The target is an XRE family transcriptional regulator from Eubacteriales: MRQYIRYYPRLRDMREDHDLTQTQIAEVLGTVQTQYSKYEQGIQEIPFHHVITLAKLYNISLDYLAGLIDEERPLYRDAHKKR

The starting binder is a nanobody: QVQLQESGGGLVQAGGSLRLSCAASGSSRTPHVMGWYRQAPGKLRELVAAIDDDGYPNYADSVKGRFTISRDNAKNTVYLQMNSLKAEDTAVYYCNAIFISRGRIDKYWGQGTQVTVSS

Here is the predicted structure of the unmutated complex.
Amino acid sequence: MRQYIRYYPRLRDMREDHDLTQTQIAEVLGTVQTQYSKYEQGIQEIPFHHVITLAKLYNISLDYLAGLIDEERPLYRDAHKKR
Amino acid sequence: QVQLQESGGGLVQAGGSLRLSCAASGSSRTPHVMGWYRQAPGKLRELVAAIDDDGYPNYADSVKGRFTISRDNAKNTVYLQMNSLKAEDTAVYYCNAIFISRGRIDKYWGQGTQVTVSS
């Protein structure tokens, strides 16, 4: 019987897509690289408030980051003028 | 310009306490993370404690149970209450503040304050 490891592969994908190191992300989360690495590997589940921080940093919806949708949607919408 | 001003360092006996403060000025934005690092002579700068703008704290293992980090977002100020101080806590303590925006990380450092713990 396989054990399920709770992890979020899009955390790594988004970090790599932004050319950021695990050390840089750890600093943003107020922790150390070795702790953040455990979150990315799924060894320890990331606290939800860190997921919110990363969504703000990457400007990406929580739905995408959590794997609930496949479409990248921004967290912040563009400031367009209405006409 | 963002500027960080530390205060509260000094000389203290082992087992004693100090409270460090650091105020961020020069920005209307609230830093996402404020924290304390320390560097002893001949050692790398290490994280002591950090706290995010929601008040979620994180501590190095070596200070858990002895140090408490807190912040006042209205003043953009972070505090470090250091209790049960040991000689090993002797270092220059640096405040930092991190601002994030859409794919960017802006990190700022204070000039440092000396903490010396004597036996």

Residues are numbered sequentially along each chain, without an antibody numbering scheme. The target site runs from Glu27, Val28 and Leu29 on a helix into a loop at Gly30, Thr31 and Val32. It also takes in the helical residues His49, Thr53, Lys56 and Leu57 and the loop residues Leu20, Asn59 and Tyr76. All structures and outcomes here are computational predictions, and none has been measured. Each trial makes its swaps in the parent sequence, meaning the best design so far, and is ranked against it.

Problem: What does p.Tyr56His/p.Asn58Lys, a pair of swaps in CDR2, do to the starting design?

Solution: It ranks lower and is dropped. Binder His56 rests against target His49, as the tyrosine does. Binder Asn58 hydrogen-bonds to the backbone of target Gly30, whereas Lys58 only lies against Gly30 and Thr31. Losing that bond is a plausible cost, although this trial alone cannot separate the swaps.

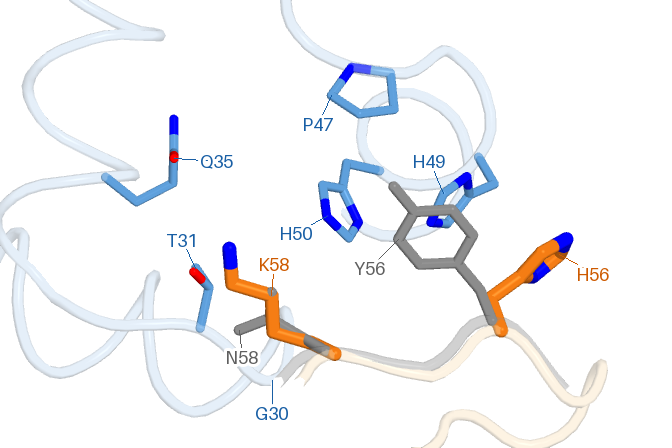
The p.Tyr56His/p.Asn58Lys swaps, with old side chains in gray, new ones in orange and target residues, including Gly30, Thr31 and His49, in blue. The close-ups each come from a single predicted structure, whose polar contacts are dashed; the text follows the consensus of the predictions, so the two can differ.

Problem: How does p.Val33Tyr/p.Asn58Leu, spanning CDR1 and CDR2, fare?

Solution: The variant ranks far lower, so the parent sequence stays. Binder Val33 only grazes target Glu27, Val28 and Gly30. The variant cannot be placed reliably on the target, so its contacts are unknown. Tyrosine may be too bulky here, and a leucine side chain cannot make the hydrogen bond of Asn58.

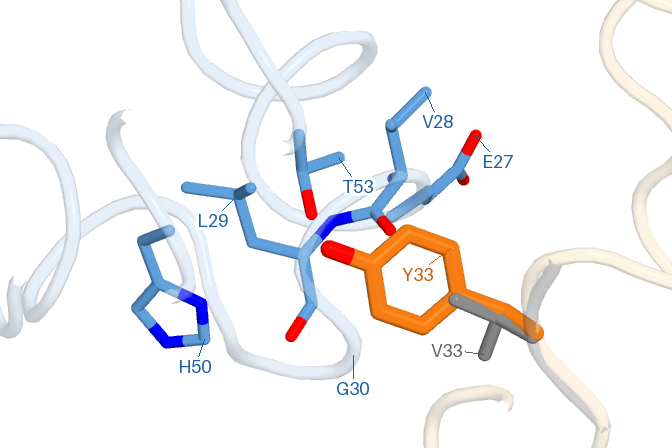
The p.Val33Tyr swap, laid onto the pose of the parent sequence, near target Glu27, Val28, Leu29 and Gly30.

Problem: What happens when p.His32Tyr puts a larger ring in CDR1?

Solution: This ranks lower and is not kept. Binder His32 sits against target Val28 and Thr53 and hydrogen-bonds to Thr53. Tyr32 keeps the packing and reaches Lys56, but lacks the bond. Gains elsewhere include a salt bridge from binder Asp54 to target Lys56, while binder Leu47, Arg102 and Ile105 lose touch with target Val32, Tyr76 and Leu57, respectively. The larger ring seems to shift the whole interface.

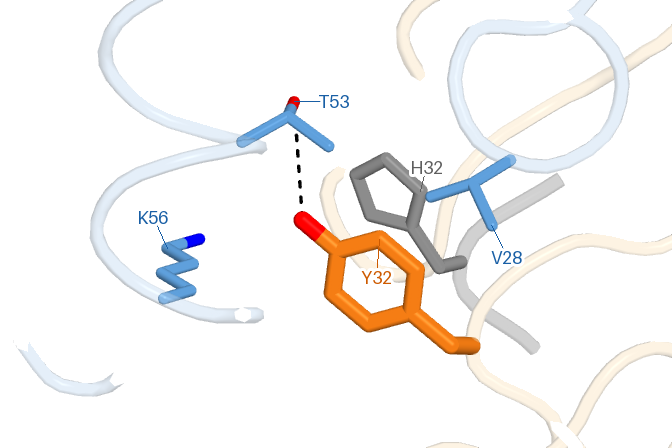
The p.His32Tyr swap with target Val28, Thr53 and Lys56.

Problem: In CDR3, what is the effect of p.Ile98Val/p.Gly103Asp?

Solution: The pair ranks lower and is set aside. Binder Ile98 presses against target Glu27 and Val28, which the shorter valine hardly reaches. Binder Gly103 shares a backbone hydrogen bond with target Leu57, while Asp103 merely brushes Leu57, Tyr58 and Asn59. Either loss could account for the drop.

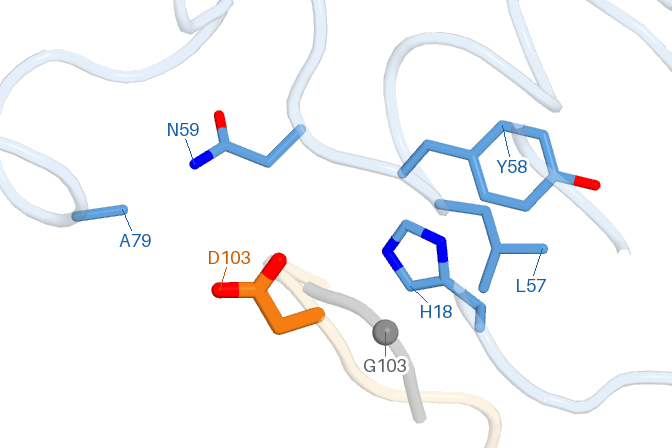
The p.Gly103Asp swap near target Leu57, Tyr58 and Asn59.

Problem: Does p.Tyr56Asn, which removes a ring from CDR2, change the ranking?

Solution: It ranks about the same, and the parent sequence stands. Binder Asn56 gives up most of the tyrosine's contact with target His49, which suggests that this tyrosine packing contributes little.

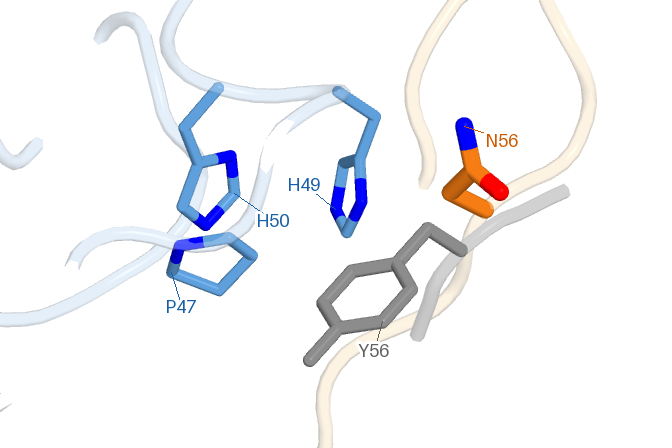
The p.Tyr56Asn swap with target Pro47, His49 and His50.

Problem: What comes of adding a ring to CDR3 with p.Ser101Tyr?

Solution: The ranking is essentially unchanged, so serine stays. Neither residue at binder position 101 holds a lasting contact with the target, and the added bulk apparently has nothing to work against.

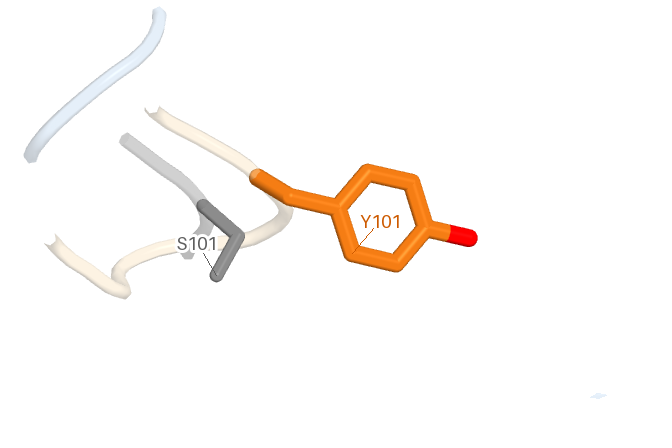
The p.Ser101Tyr swap, with no target residue near enough to draw.

Problem: Where does p.Tyr56Ile/p.Ser101Asp, in CDR2 and CDR3, place the design?

Solution: It comes out about level and is not adopted. Binder Ile56 takes over the tyrosine's packing against target His49, and Asp101, like serine, finds no regular partner. An aliphatic side chain seems to serve about as well as tyrosine at position 56.

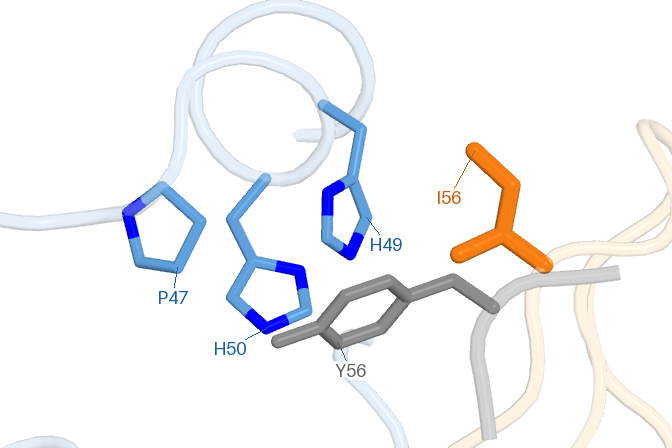
The p.Tyr56Ile swap beside target Pro47, His49 and His50.

Problem: What does p.Tyr56His do on its own?

Solution: It ranks higher and becomes the parent sequence. Both rings lie against target His49, so the contacts do not explain the gain, though the smaller, more polar histidine may fit better. Since the same swap ranks lower when paired with p.Asn58Lys, the lysine is the likely liability in the first trial.

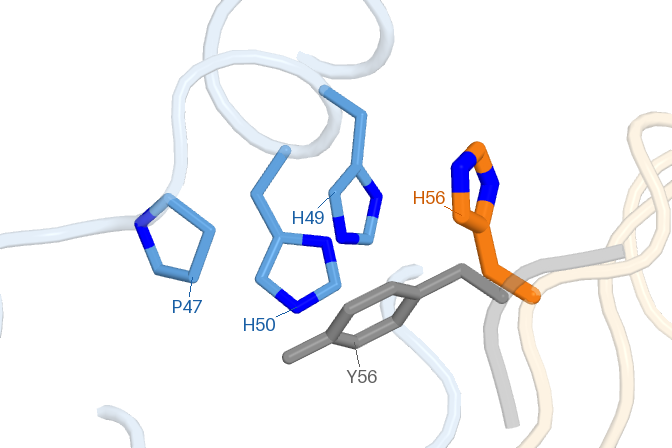
The p.Tyr56His swap with target Pro47, His49 and His50.

Problem: How does the design respond to p.Ile100Val, which trims a carbon from CDR3?

Solution: It ranks far lower, and isoleucine stays. Binder Ile100 spans target Val28 and Leu57, but valine reaches only Leu57. The hydrogen bond from binder His32 to target Thr53 also disappears. Even a conservative swap can be costly, here probably because it leaves a hydrophobic patch underfilled.

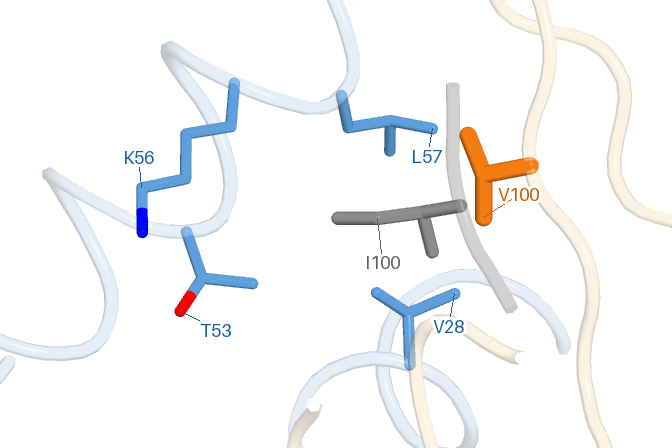
The p.Ile100Val swap among target Val28, Thr53, Lys56 and Leu57.

Problem: What about p.His56Tyr/p.Lys107Ser, restoring the CDR2 tyrosine while removing a CDR3 charge?

Solution: The combination ranks lower and is discarded. Binder position 56 still meets target His49. Binder Lys107 lies along target Glu27 and forms a salt bridge with it, whereas the short, neutral serine has no stable contact. That loss may matter, but undoing His56 is already expected to cost something.

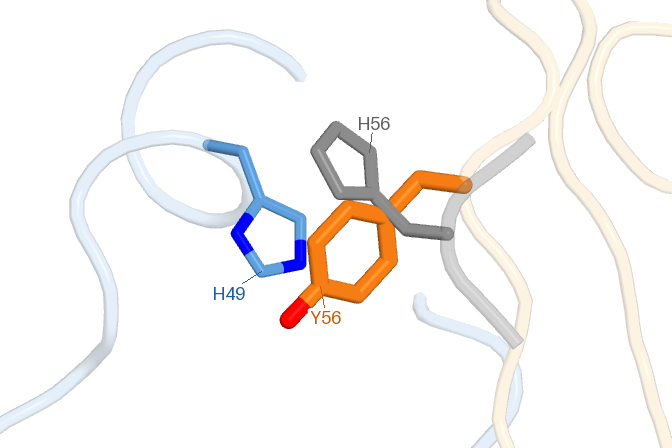
The p.His56Tyr swap next to target His49.

Problem: What follows from p.Val33Met/p.Asp54Gly in CDR1 and CDR2?

Solution: This variant ranks higher, and both swaps enter the parent sequence. Where binder Val33 only skims the surface, the longer, flexible Met33 settles against target Leu29 and Gly30. Binder His32 also gains a hydrogen bond to the backbone of target Val28 and packs against that residue. Position 54 has no persistent target contact either way. The contacts point toward methionine, but the trial does not isolate it.

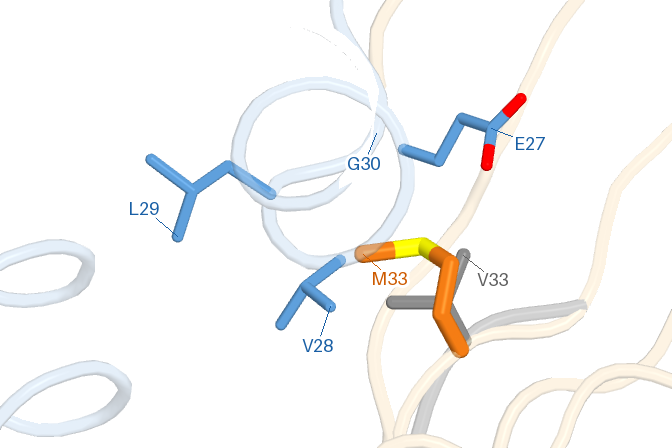
The p.Val33Met swap with target Glu27, Val28, Leu29 and Gly30.

Problem: Does the hydrophobic swap p.Ser28Ile in the binder's CDR1 make a difference?

Solution: The rank hardly moves, and the swap is left behind. Neither serine nor isoleucine engages the target consistently from here, so the extra hydrophobic surface probably goes unused.

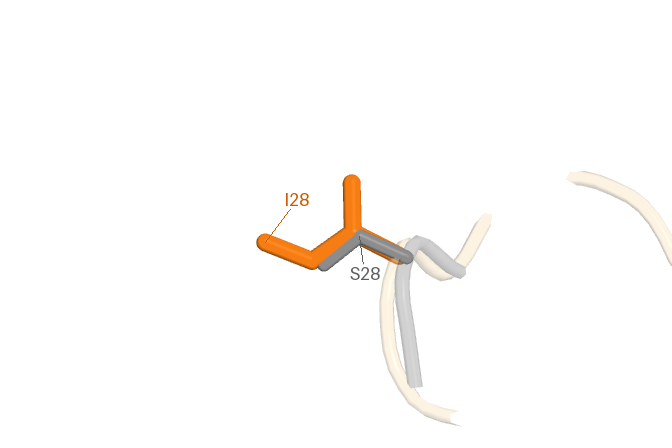
The p.Ser28Ile swap, with no target residue within drawing distance.

Problem: What happens when p.Ala50Leu enlarges a small CDR2 side chain?

Solution: The design ranks far lower, so alanine remains. Binder Ala50 fits against target Gly30, which leucine scarcely contacts. Binder Met33 comes away from target Leu29 and Gly30, and framework Leu47 from target Thr31. New contacts, from binder Ile100 to target Lys56 and between the backbones of binder Arg102 and target Leu57, do not compensate. The bulk likely pushes this face off the target loop.

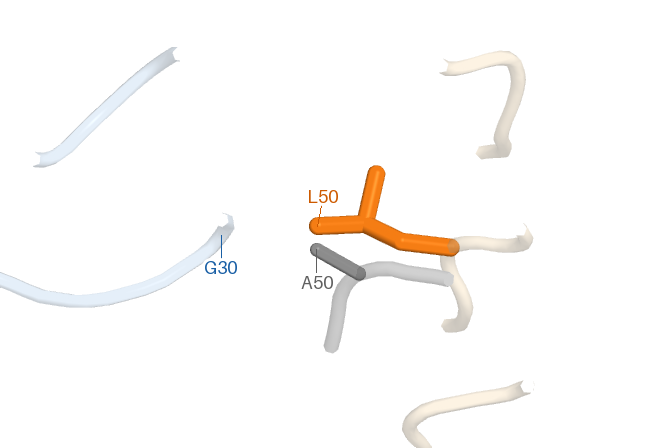
The p.Ala50Leu swap beside target Gly30.

Problem: How does an unbranched side chain, p.Ala50Met, do at the same position?

Solution: It ranks lower and is not carried forward. Binder Met50 has no steady hold on the target, and the same contacts are lost and gained elsewhere as with leucine. Flexibility apparently cannot make up for the lack of room at target Gly30.

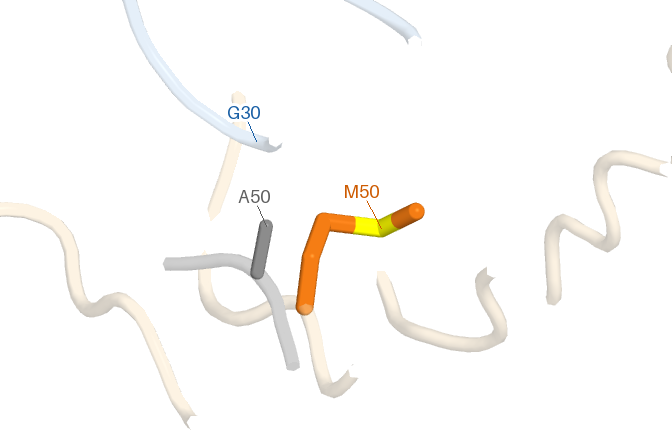
The p.Ala50Met swap beside target Gly30.

Problem: What does p.Asn58Thr, one polar residue for another in CDR2, do?

Solution: Threonine ranks lower, leaving asparagine in place. The hydrogen bond to the backbone of target Gly30 gives way to a glancing contact, and binder Lys107 loses its packing against target Glu27. Threonine can form hydrogen bonds but probably lacks the reach or geometry for this one, which Lys58 also misses.

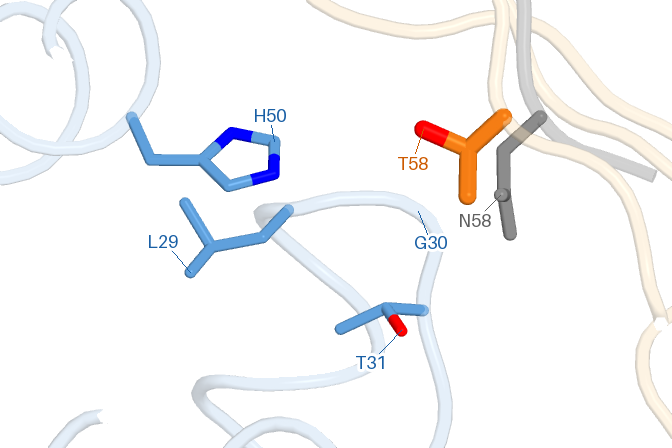
The p.Asn58Thr swap near target Leu29, Gly30 and Thr31.

Problem: How does CDR3 take to p.Arg102Pro?

Solution: The variant ranks higher and is the new parent sequence. Arginine and proline both rest against target Asn59 and Tyr76, so the contacts offer no explanation. Proline restricts the backbone and may hold the loop in a suitable shape.

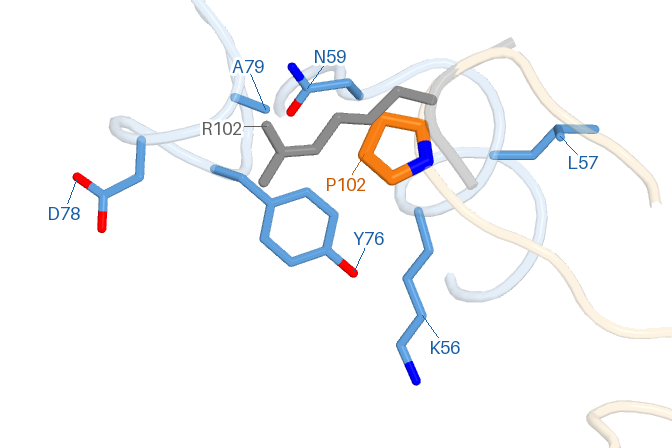
The p.Arg102Pro swap with target Lys56, Leu57, Asn59 and Tyr76.

Problem: What if p.Met33Val/p.Pro102Arg restores the starting residues at these CDR1 and CDR3 positions?

Solution: The result ranks far lower, so methionine and proline stay. Binder Val33 loses the packing against target Leu29 and Gly30, and binder His32 loses its bond to the target Val28 backbone. Binder Arg102 keeps target Tyr76 but not Asn59. This fits a role for both Met33 and Pro102 without showing the share of each.

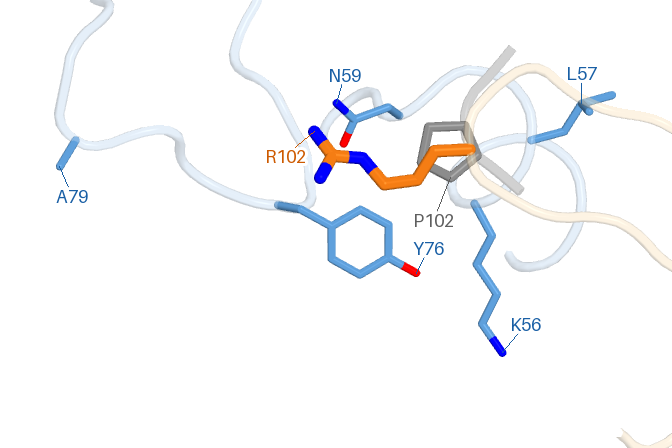
The p.Pro102Arg swap with target Lys56, Leu57, Asn59 and Tyr76.

Problem: What is the effect of adding a hydroxyl in CDR2 with p.Ala50Ser?

Solution: Serine ranks lower and is not kept. It preserves alanine's contact with target Gly30 and even adds a hydrogen bond to that backbone, so the contacts alone do not explain the drop. Burying a hydroxyl in a tight space may cost more than the bond returns.

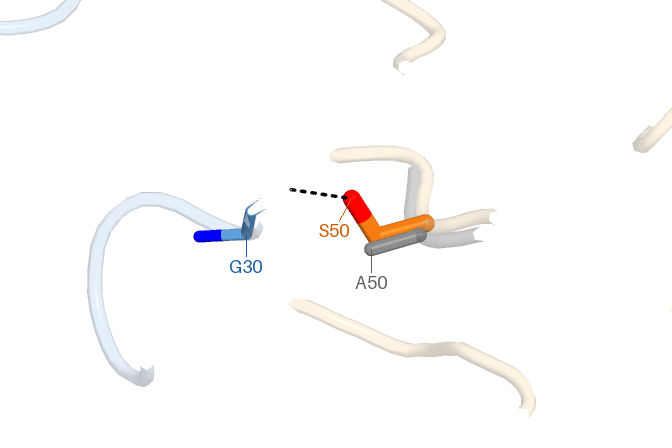
The p.Ala50Ser swap beside target Gly30.

The best design overall carries p.Val33Met/p.Asp54Gly/p.Tyr56His/p.Arg102Pro. It ranks far higher than the start, and its interface is predicted with confidence.

Its sequence is: QVQLQESGGGLVQAGGSLRLSCAASGSSRTPHMMGWYRQAPGKLRELVAAIDDGGHPNYADSVKGRFTISRDNAKNTVYLQMNSLKAEDTAVYYCNAIFISPGRIDKYWGQGTQVTVSS

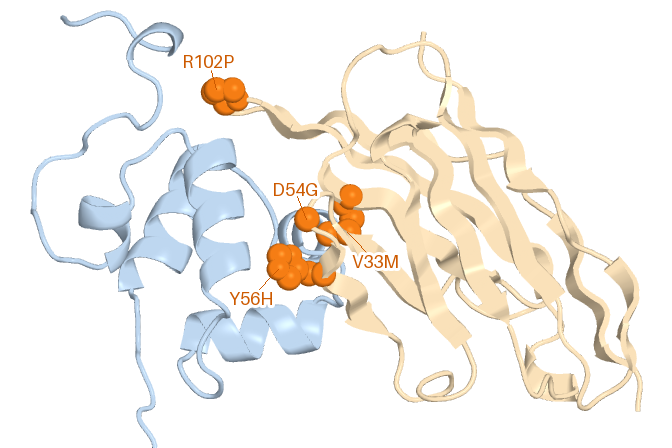
The whole final complex, with the target in pale blue, the binder in pale orange and the side chains that differ from the start as orange spheres.

Against this target, the predictions favor full hydrophobic coverage of Val28. Binder Ile98, Ile100 and Ile105 all meet it, and Ile105 extends to target Leu20 and Leu57. The case for isoleucine over valine is clearest at position 100. Nearby, binder Gly103 bonds to the backbone of target Leu57 and binder Lys107 pairs with target Glu27, though neither is tested alone. Proline is preferred to arginine at binder position 102, against target Asn59 and Tyr76.

Around target Gly30, the predictions favor a close fit: a small, nonpolar alanine at binder position 50, an asparagine at 58 to bond with the backbone, and probably a flexible methionine at 33, with framework Leu47 covering target Thr31 and Val32. Histidine is preferred to tyrosine both at binder position 32, by target Val28 and Thr53, and at 56, by target His49.

The changes to avoid are added bulk or polarity at binder position 50, a shorter side chain at 100 and loss of the hydrogen bond at 58. The swaps tried at binder positions 28 and 101, which have no lasting target contact, bring no predicted benefit.